# Shaping a minibinder against an anti-sigma factor antagonist

The surface covered by this binder is a patchwork of loops and helices, with exposed aromatic rings and acidic side chains in one part and small hydrophobic residues beside an arginine in another. It belongs to an anti-sigma factor antagonist from Geodermatophilaceae.

Target sequence: MTVGEPDTAGDLRVAVSGVLDNYSNPRLPRQLLTALGDAPARLTVDLDDVDFFGSAGITALVEVSKAADAAGKQLRIVATHRVVTGPLEVTGLLDRLRVNEG

The binder has 91 residues and meets this surface with three helices.

Starting sequence: SRRRRLARVALERVRFYRRRIKADPAAAEEIKPFLYLGVGFTLFDMIRGTPEGRREYRDYRETVRNADGETAEELLARAEYYERRLEEILA

Co-folded model of the target and the binder:
């Protein structure tokens, strides 16, 4: 996971890449929550370099979404590839997480 | 191509998951959603361009919705099946 710097609008962007399961990226939820804490107004999570997506990625996104709501911060999820959008669609979460809205 | 790269990643993951369940059947419940949502989706999304592949994709989506209750042995068999299908695609 790579973390950018907040822009003038308070948007902190993080780019997630590689394999998202508990064996290859077990710290993802904590890393996203830490990035959310550092985001002044909005956290943007860019998933376009993810090669493998499943329940660990889903759990991380749900956890950070709930934390963003609780903190009064916006969450923006960018995912243009079916390797991410497909599992989200299959589980009924694509609309709930408002992927690519914003 | 990106599609072949993703298939290669999915094949490597399913080989890892199969070996893990074989060595420790208790890991099956943790692995189940990675197998279905990571490996299964990659496989069935790649083949959905034909009428038979579209039917298999539809069946896969229903399987994901009803995946509770599979035993470690059943999950291992599914992992072996997905592995064979990915090997065929990449051959």
């Amino acid at each position: 996971m790579t973390v950018g710097e907040p822009d003038t609008a308070g948007d902190l962007r993080v780019a997630v890449s590689g394999v998202l399961d508990n064996y290859s990226n077990p710290r993802l939820p904590r890393q996203l929550l830490t990035a959310l804490g550092d985001a002044p107004a909005r956290l943007t999570v860019d998933l376009d370099d993810v090669d493998f997506f499943g329940s660990a990625g889903i759990t991380a996104l749900v956890e950070v979404s709930k934390a963003a709501d609780a903190a009064g911060k916006q969450l923006r999820i960018v995912a243009t590839h079916r390797v991410v959008t497909g599992p989200l669609e299959v589980t009924g979460l694509l609309d709930r997480l408002r992927v690519n809205e914003g | 191509s990106r599609r072949r790269r993703l298939a290669r990643v999915a094949l490597e993951r399913v080989r890892f998951y199969r070996r893990r369940i074989k060595a420790d059947p208790a890991a099956a419940e943790e692995i189940k959603p990675f197998l279905y949502l990571g490996v299964g989706f990659t496989l069935f999304d790649m083949i959905r361009g034909t009428p038979e592949g579209r039917r298999e994709y539809r069946d896969y989506r229903e399987t994901v919705r009803n995946a509770d209750g599979e035993t470690a042995e059943e999950l291992l068999a599914r992992a072996e099946y997905y592995e064979r299908r990915l090997e065929e695609i990449l051959a």

Every structure and binding outcome here is computed, and none has experimental backing. Each design is made from, and compared with, the best one so far, called the template.

## R to L at position 2, L to G at position 6, F to L at position 41

Does predicted binding rise after these substitutions? No, it falls sharply.

In the template, binder R2 rests on target H81, L6 on target D51 and V83, and F41 on target R82, G86, P87 and V90. The variant cannot be placed reliably. Lost packing and a helix-loosening glycine are plausible causes, but their effects cannot be separated.

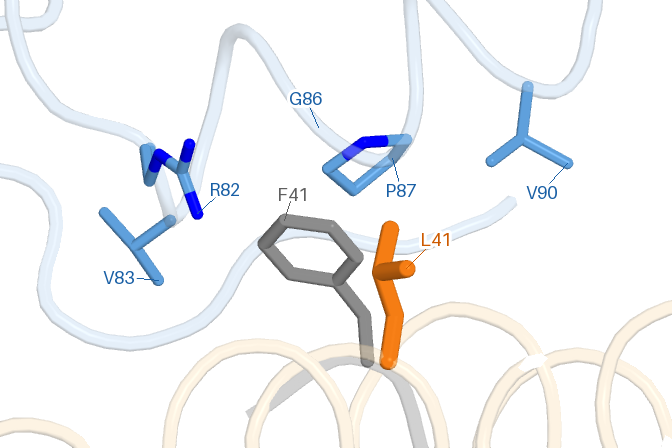
F to L at position 41, with the old side chain gray, the new one orange, and target R82, V83, G86, P87 and V90 blue. The close-ups each come from a single predicted structure, whose polar contacts are dashed; the text goes by what most predictions agree on, which may be fewer bonds.

## R to W at position 20

Is tryptophan here a predicted upgrade over the template? No, it is a downgrade.

Binder R20 lies against target Y23, whereas W20 only grazes it. Binder I31 also loses that ring, and E30 loses its hydrogen bond to target N22. A rigid indole may fit poorly where a flexible chain can settle.

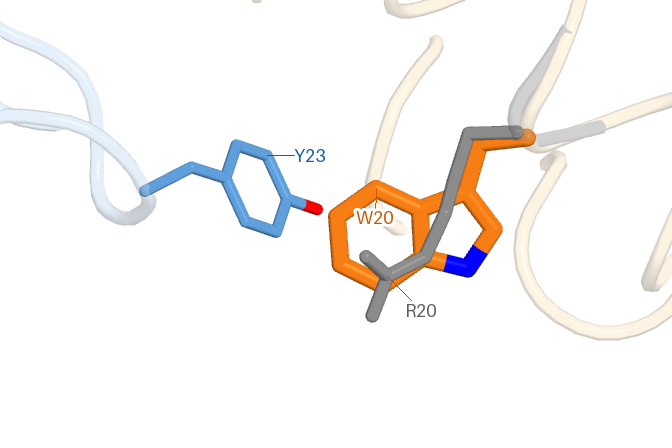
R to W at position 20, beside target Y23.

## R to M at position 20

Is methionine here predicted to improve on the template? No, the two are roughly equal, and the template stays.

M20 preserves the packing against target Y23, although binder E30 loses its hydrogen bond to that residue. This suggests that a long, flexible side chain matters more at position 20 than a positive charge.

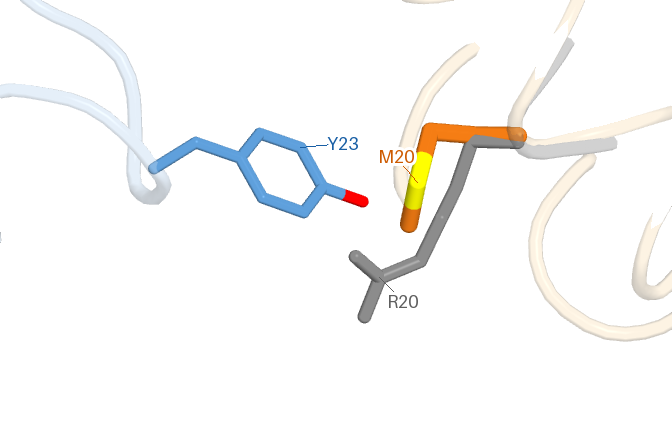
R to M at position 20, beside target Y23.

## R to N at position 20, F to W at position 34, V to A at position 39

What is the predicted outcome of this combination? Binding is impaired.

The short N20 hardly reaches target Y23. W34 keeps the phenylalanine's contacts and adds a hydrogen bond to target S55, while A39 still touches target F52. Shortening positions 20 and 39 may outweigh the new bond, though no single cause is isolated.

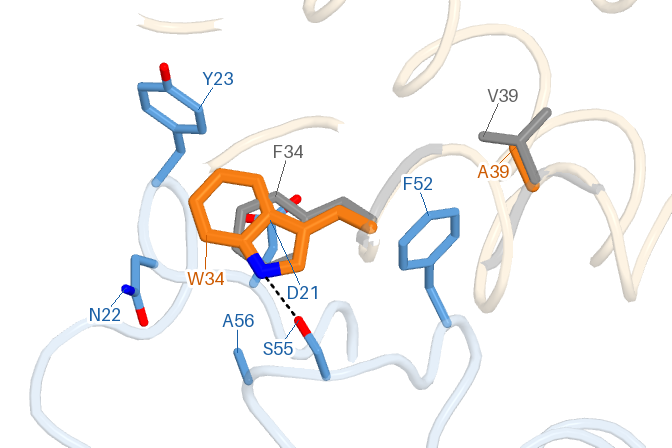
F to W at position 34 and V to A at position 39, with target D21, N22, Y23, F52, S55 and A56.

## L to V at position 37

Is predicted binding weaker or stronger with valine? It is weaker.

Binder L37 contacts target T91, while V37 meets target P87 instead. Valine is shorter and less suited to a helix, so either reach or helix stability could account for the loss.

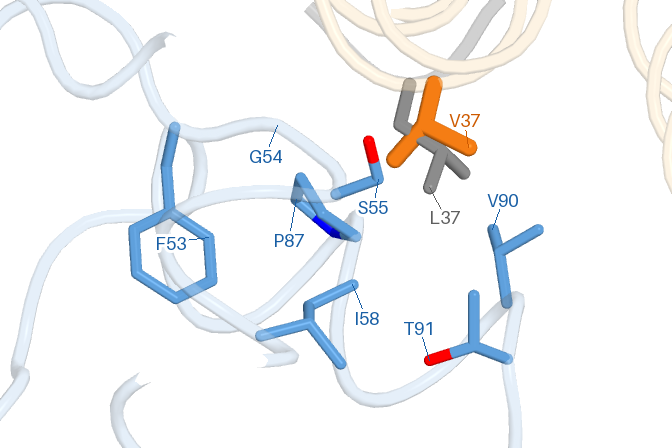
L to V at position 37, among target residues including S55, P87 and T91.

## E to S at position 30, G to I at position 38

How does this design stack up against the template on predicted binding? It is far behind.

In the template, binder E30 hydrogen-bonds to target N22 and Y23, and G38 sits just within reach of target F52 and F53. No dependable complex emerges for the variant. Serine may be too short for those bonds, and isoleucine may crowd a close approach.

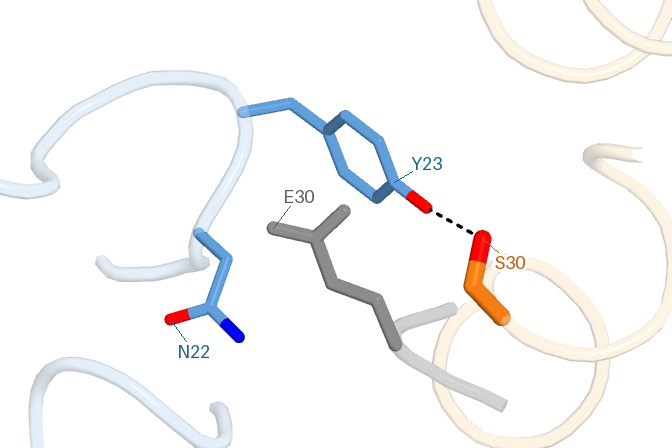
E to S at position 30, with target N22 and Y23.

## F to L at position 41

Does predicted binding rise with this substitution alone? No, it falls steeply.

Binder F41 spans target R82, G86, P87 and V90, but L41 keeps only G86 and P87. A broad ring appears to cover this stretch of helix better, since the target's glycine leaves room to lie close. This substitution could by itself explain much of the first design's drop.

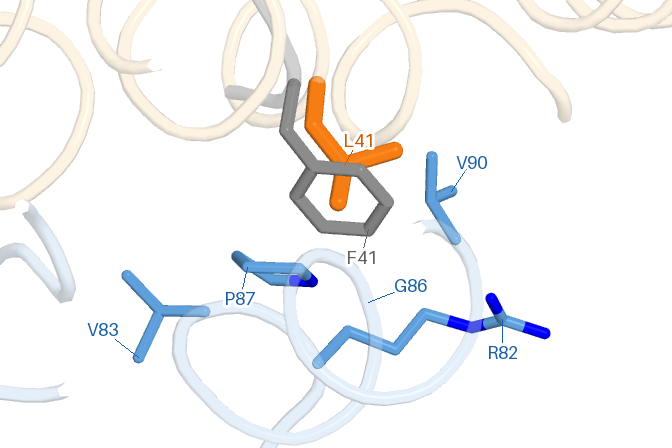
F to L at position 41, facing target R82, V83, G86, P87 and V90.

## L to V at position 6, A to F at position 67

Is this pair a predicted upgrade for binding? Yes, and the design becomes the template.

V6 keeps the leucine's contact with target V83 but releases target D51. Position 67 has no steady target contact before or after. Elsewhere, binder Y57 gains a hydrogen bond to target R82, and R61 a salt bridge to target E89. The third helix may sit more favorably, but the substituted residues' own contacts do not explain the gain.

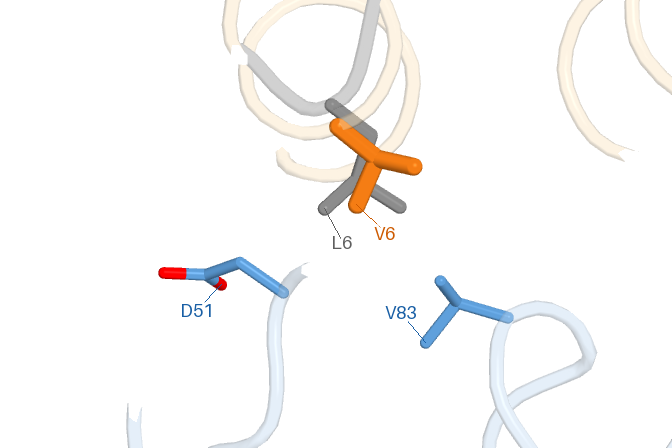
L to V at position 6, with target D51 and V83.

## R to I at position 2, Y to R at position 17

Is this design predicted to improve on the template? No, it is a large step backward.

Binder R2 hydrogen-bonds to target H81 and the backbone of target D48. Binder Y17 hydrogen-bonds to target D21 and nestles against target Y23 and F52. With both replaced, the binder's placement is uncertain. Isoleucine has no polar tip and arginine no ring, so either could contribute.

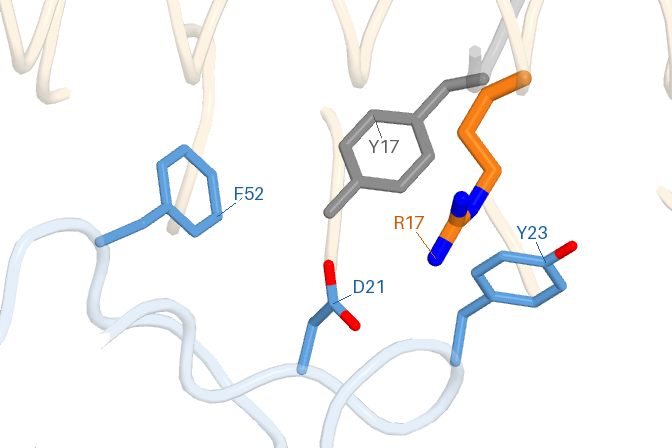
Y to R at position 17, with target D21, Y23 and F52.

## T to N at position 63, V to F at position 64, N to K at position 66

How does predicted binding respond to this combination? It improves, and all three substitutions are carried forward.

Binder V64 only skims target V90, whereas F64 packs against it. Positions 63 and 66 make no lasting target contact in either form. The larger hydrophobic side chain is a plausible explanation, though it is not tested alone, and the gain comes despite binder R61 losing its salt bridge to target E89.

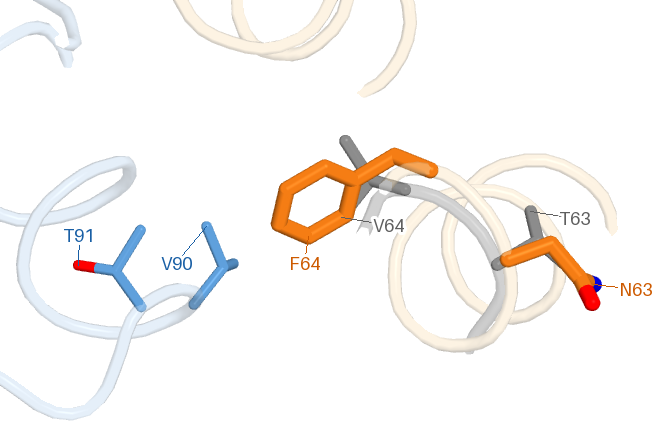
V to F at position 64 and T to N at position 63, with target V90 and T91.

## R to T at position 2, Y to H at position 17

Is this binder predicted to be weaker or stronger? It is much weaker.

The template's R2 bonds to the backbone of target V50, and its Y17 links target D21, Y23 and F52. The variant has no trustworthy bound structure. Histidine is aromatic but may lack tyrosine's reach, and the short threonine may add to the loss.

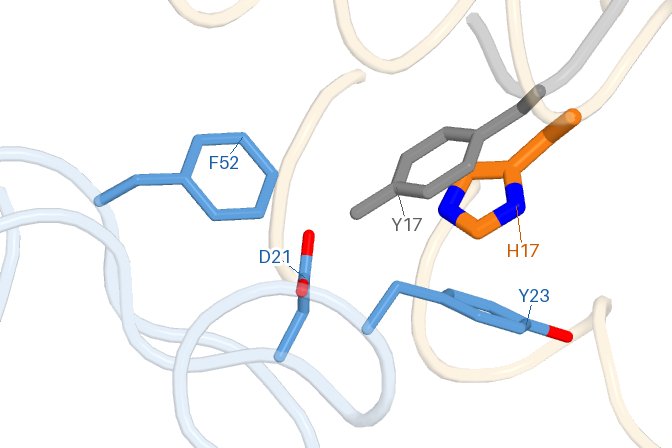
Y to H at position 17, with target D21, Y23 and F52.

## Y to R at position 17, A to L at position 27

Where does this design stand against the template on predicted binding? It trails far behind.

R17 still touches target Y23 but loses the tyrosine's hold on target D21 and F52. Binder A27 brushes target Y23, while L27 has no steady partner. Binder R2 is intact this time, so the shared loss of Y17 is the likeliest reason that the designs replacing it fare so poorly.

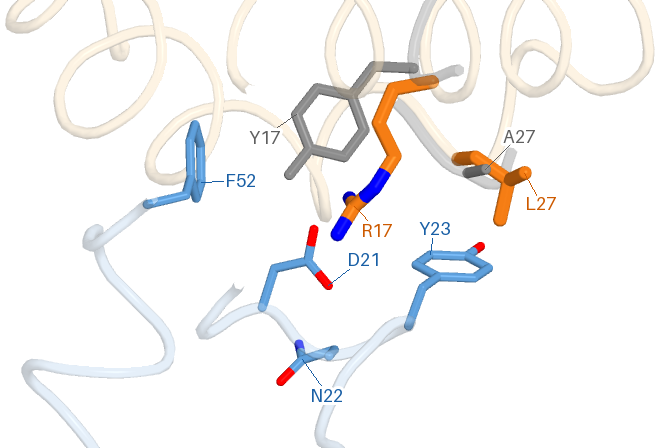
Y to R at position 17 and A to L at position 27, with target D21, N22, Y23 and F52.

## F to L at position 41, R to W at position 48, Y to I at position 57

Does predicted binding rise after these substitutions? No, it drops a long way.

L41 retains target P87 and V90 but loses R82 and G86. Replacing binder R48 removes a like charge near target R82, yet also removes packing, and neither W48 nor I57 holds a target contact. Any relief from repulsion seems too small to offset leucine at position 41.

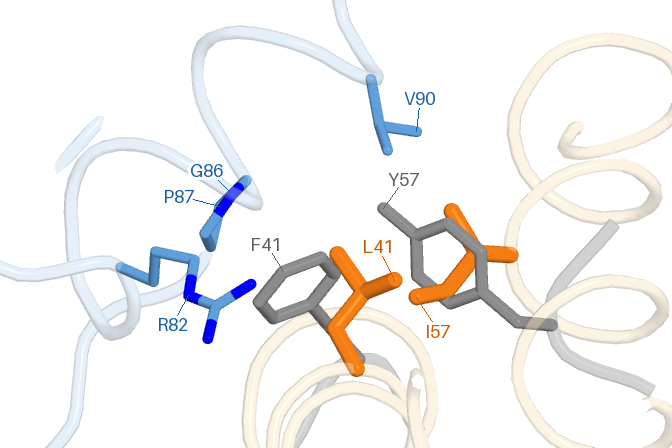
F to L at position 41 and Y to I at position 57, with target R82, G86, P87 and V90.

## R to N at position 5, G to Y at position 38

Is this pair a predicted upgrade over the template? No, it is a severe downgrade.

Unlike glycine, Y38 presses against target F52 through S55, I58 and P87, and bonds to the S55 backbone. However, binder I31 and P33 lose their target contacts, and N5 gives up the salt bridge to target D51. The bulky ring may wedge the surfaces apart, so new local contacts need not mean a better interface.

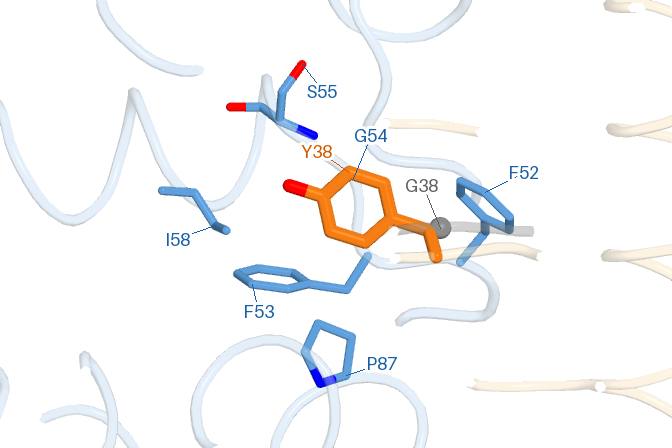
G to Y at position 38, with target F52, F53, G54, S55, I58 and P87.

## I to V at position 31, R to Y at position 61

Is this design expected to improve on the template? No, it is a step backward.

V31 nearly loses the isoleucine's contact with target Y23, while Y61 touches target V90 as the arginine does. Thinner packing around target Y23 is the more visible cost, although the tyrosine may share responsibility.

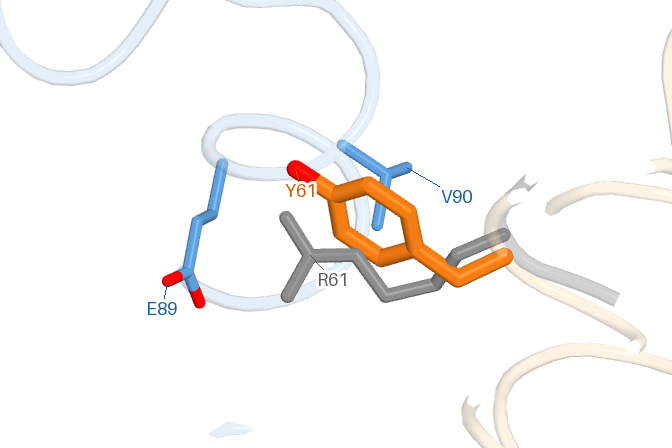
R to Y at position 61, with target E89 and V90.

## P to Q at position 33, R to N at position 61

What happens to predicted binding with this pair? It is essentially unchanged, so the template is kept.

Q33 still meets target S55 and N61 still meets target V90, although binder F34 slips off target A56. Both positions seem fairly tolerant, unless opposing effects cancel.

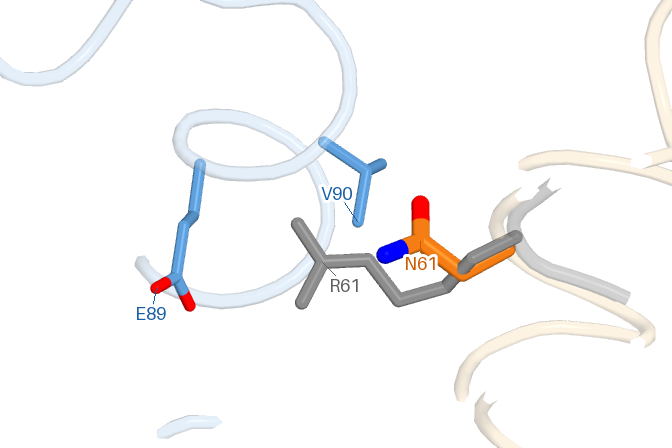
R to N at position 61, with target E89 and V90.

## F to E at position 34, F to W at position 41, R to Y at position 61

Is predicted binding weaker or stronger here? Neither: it is about level, and the template stands.

E34 trades the ring's packing on target Y23 for hydrogen bonds to target N22 and the backbone of target S55 and A56. W41 and Y61 keep their predecessors' packing partners, but binder R65 loses its bond to the backbone of target V90. Gains and losses may balance.

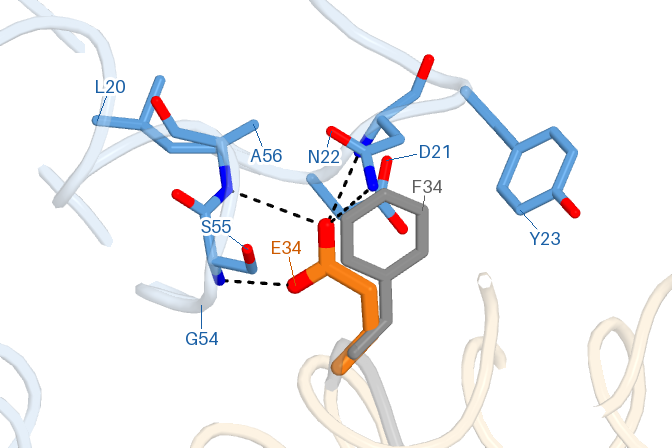
F to E at position 34, among target residues including D21, N22, Y23, S55 and A56.

## R to I at position 2, F to L at position 64

How does this design compare with the template on predicted binding? It falls behind.

I2 keeps contact with target H81 but loses the backbone bond to target V50. L64 scarcely reaches target V90, and binder R65 loses its bond there too. The result fits a preference for a large ring at position 64, though either substitution could be responsible.

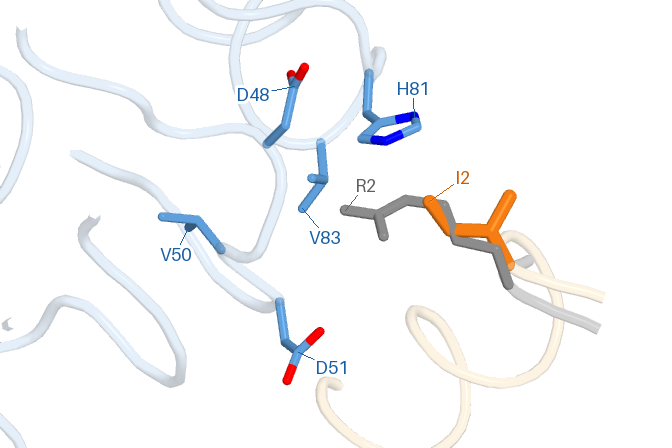
R to I at position 2, with target D48, V50, D51, H81 and V83.

## F to E at position 34

Does predicted binding rise with glutamate alone? Yes, it rises, and the substitution is kept.

Binder F34 lies against target D21, N22, Y23 and A56. E34 instead contacts target D21, G54 and S55 and hydrogen-bonds to the backbone of S55 and A56. These two residues begin a target helix, whose free backbone NH groups probably suit a carboxylate. Binder R61 also regains its salt bridge to target E89. The earlier level result suggests that W41, Y61 or both mask this benefit.

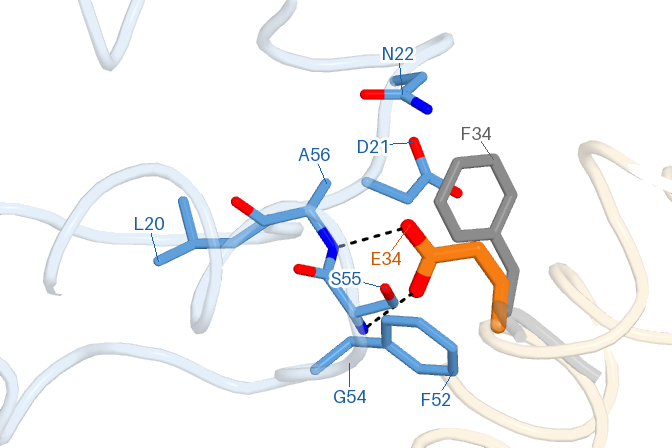
F to E at position 34, among target residues including D21, G54, S55 and A56.

## The best design and what the target favors

This last design is the best overall, with predicted binding far better than the start and a confidently modelled interface. It carries V6, E34, N63, F64, K66 and F67.

Final sequence: SRRRRVARVALERVRFYRRRIKADPAAAEEIKPELYLGVGFTLFDMIRGTPEGRREYRDYRENFRKFDGETAEELLARAEYYERRLEEILA

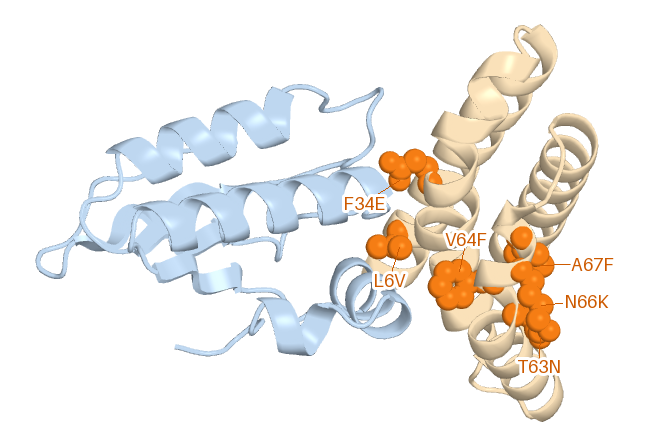
The final complex, with the target pale blue, the binder pale orange, and side chains that differ from the start as orange spheres.

The predictions favor two aromatic anchors on the binder: tyrosine at position 17, bonding to target D21 beside Y23 and F52, and phenylalanine at position 41, lying along the target helix from R82 to V90. They also favor glutamate at position 34 for the backbone of target S55 and A56, leucine over valine at position 37 and, less certainly, phenylalanine at position 64 against target V90.

Around target Y23, the favored designs keep a long, flexible side chain at binder position 20, along with E30 and I31. They also retain binder R2 and R5 for polar contacts with the target loop from D48 to D51, though the evidence for these last four residues comes from combined substitutions.

The predictions argue against leucine at position 41, replacing Y17, tryptophan at position 20 and, probably, any bulky residue at position 38, where glycine appears to let the two surfaces sit close.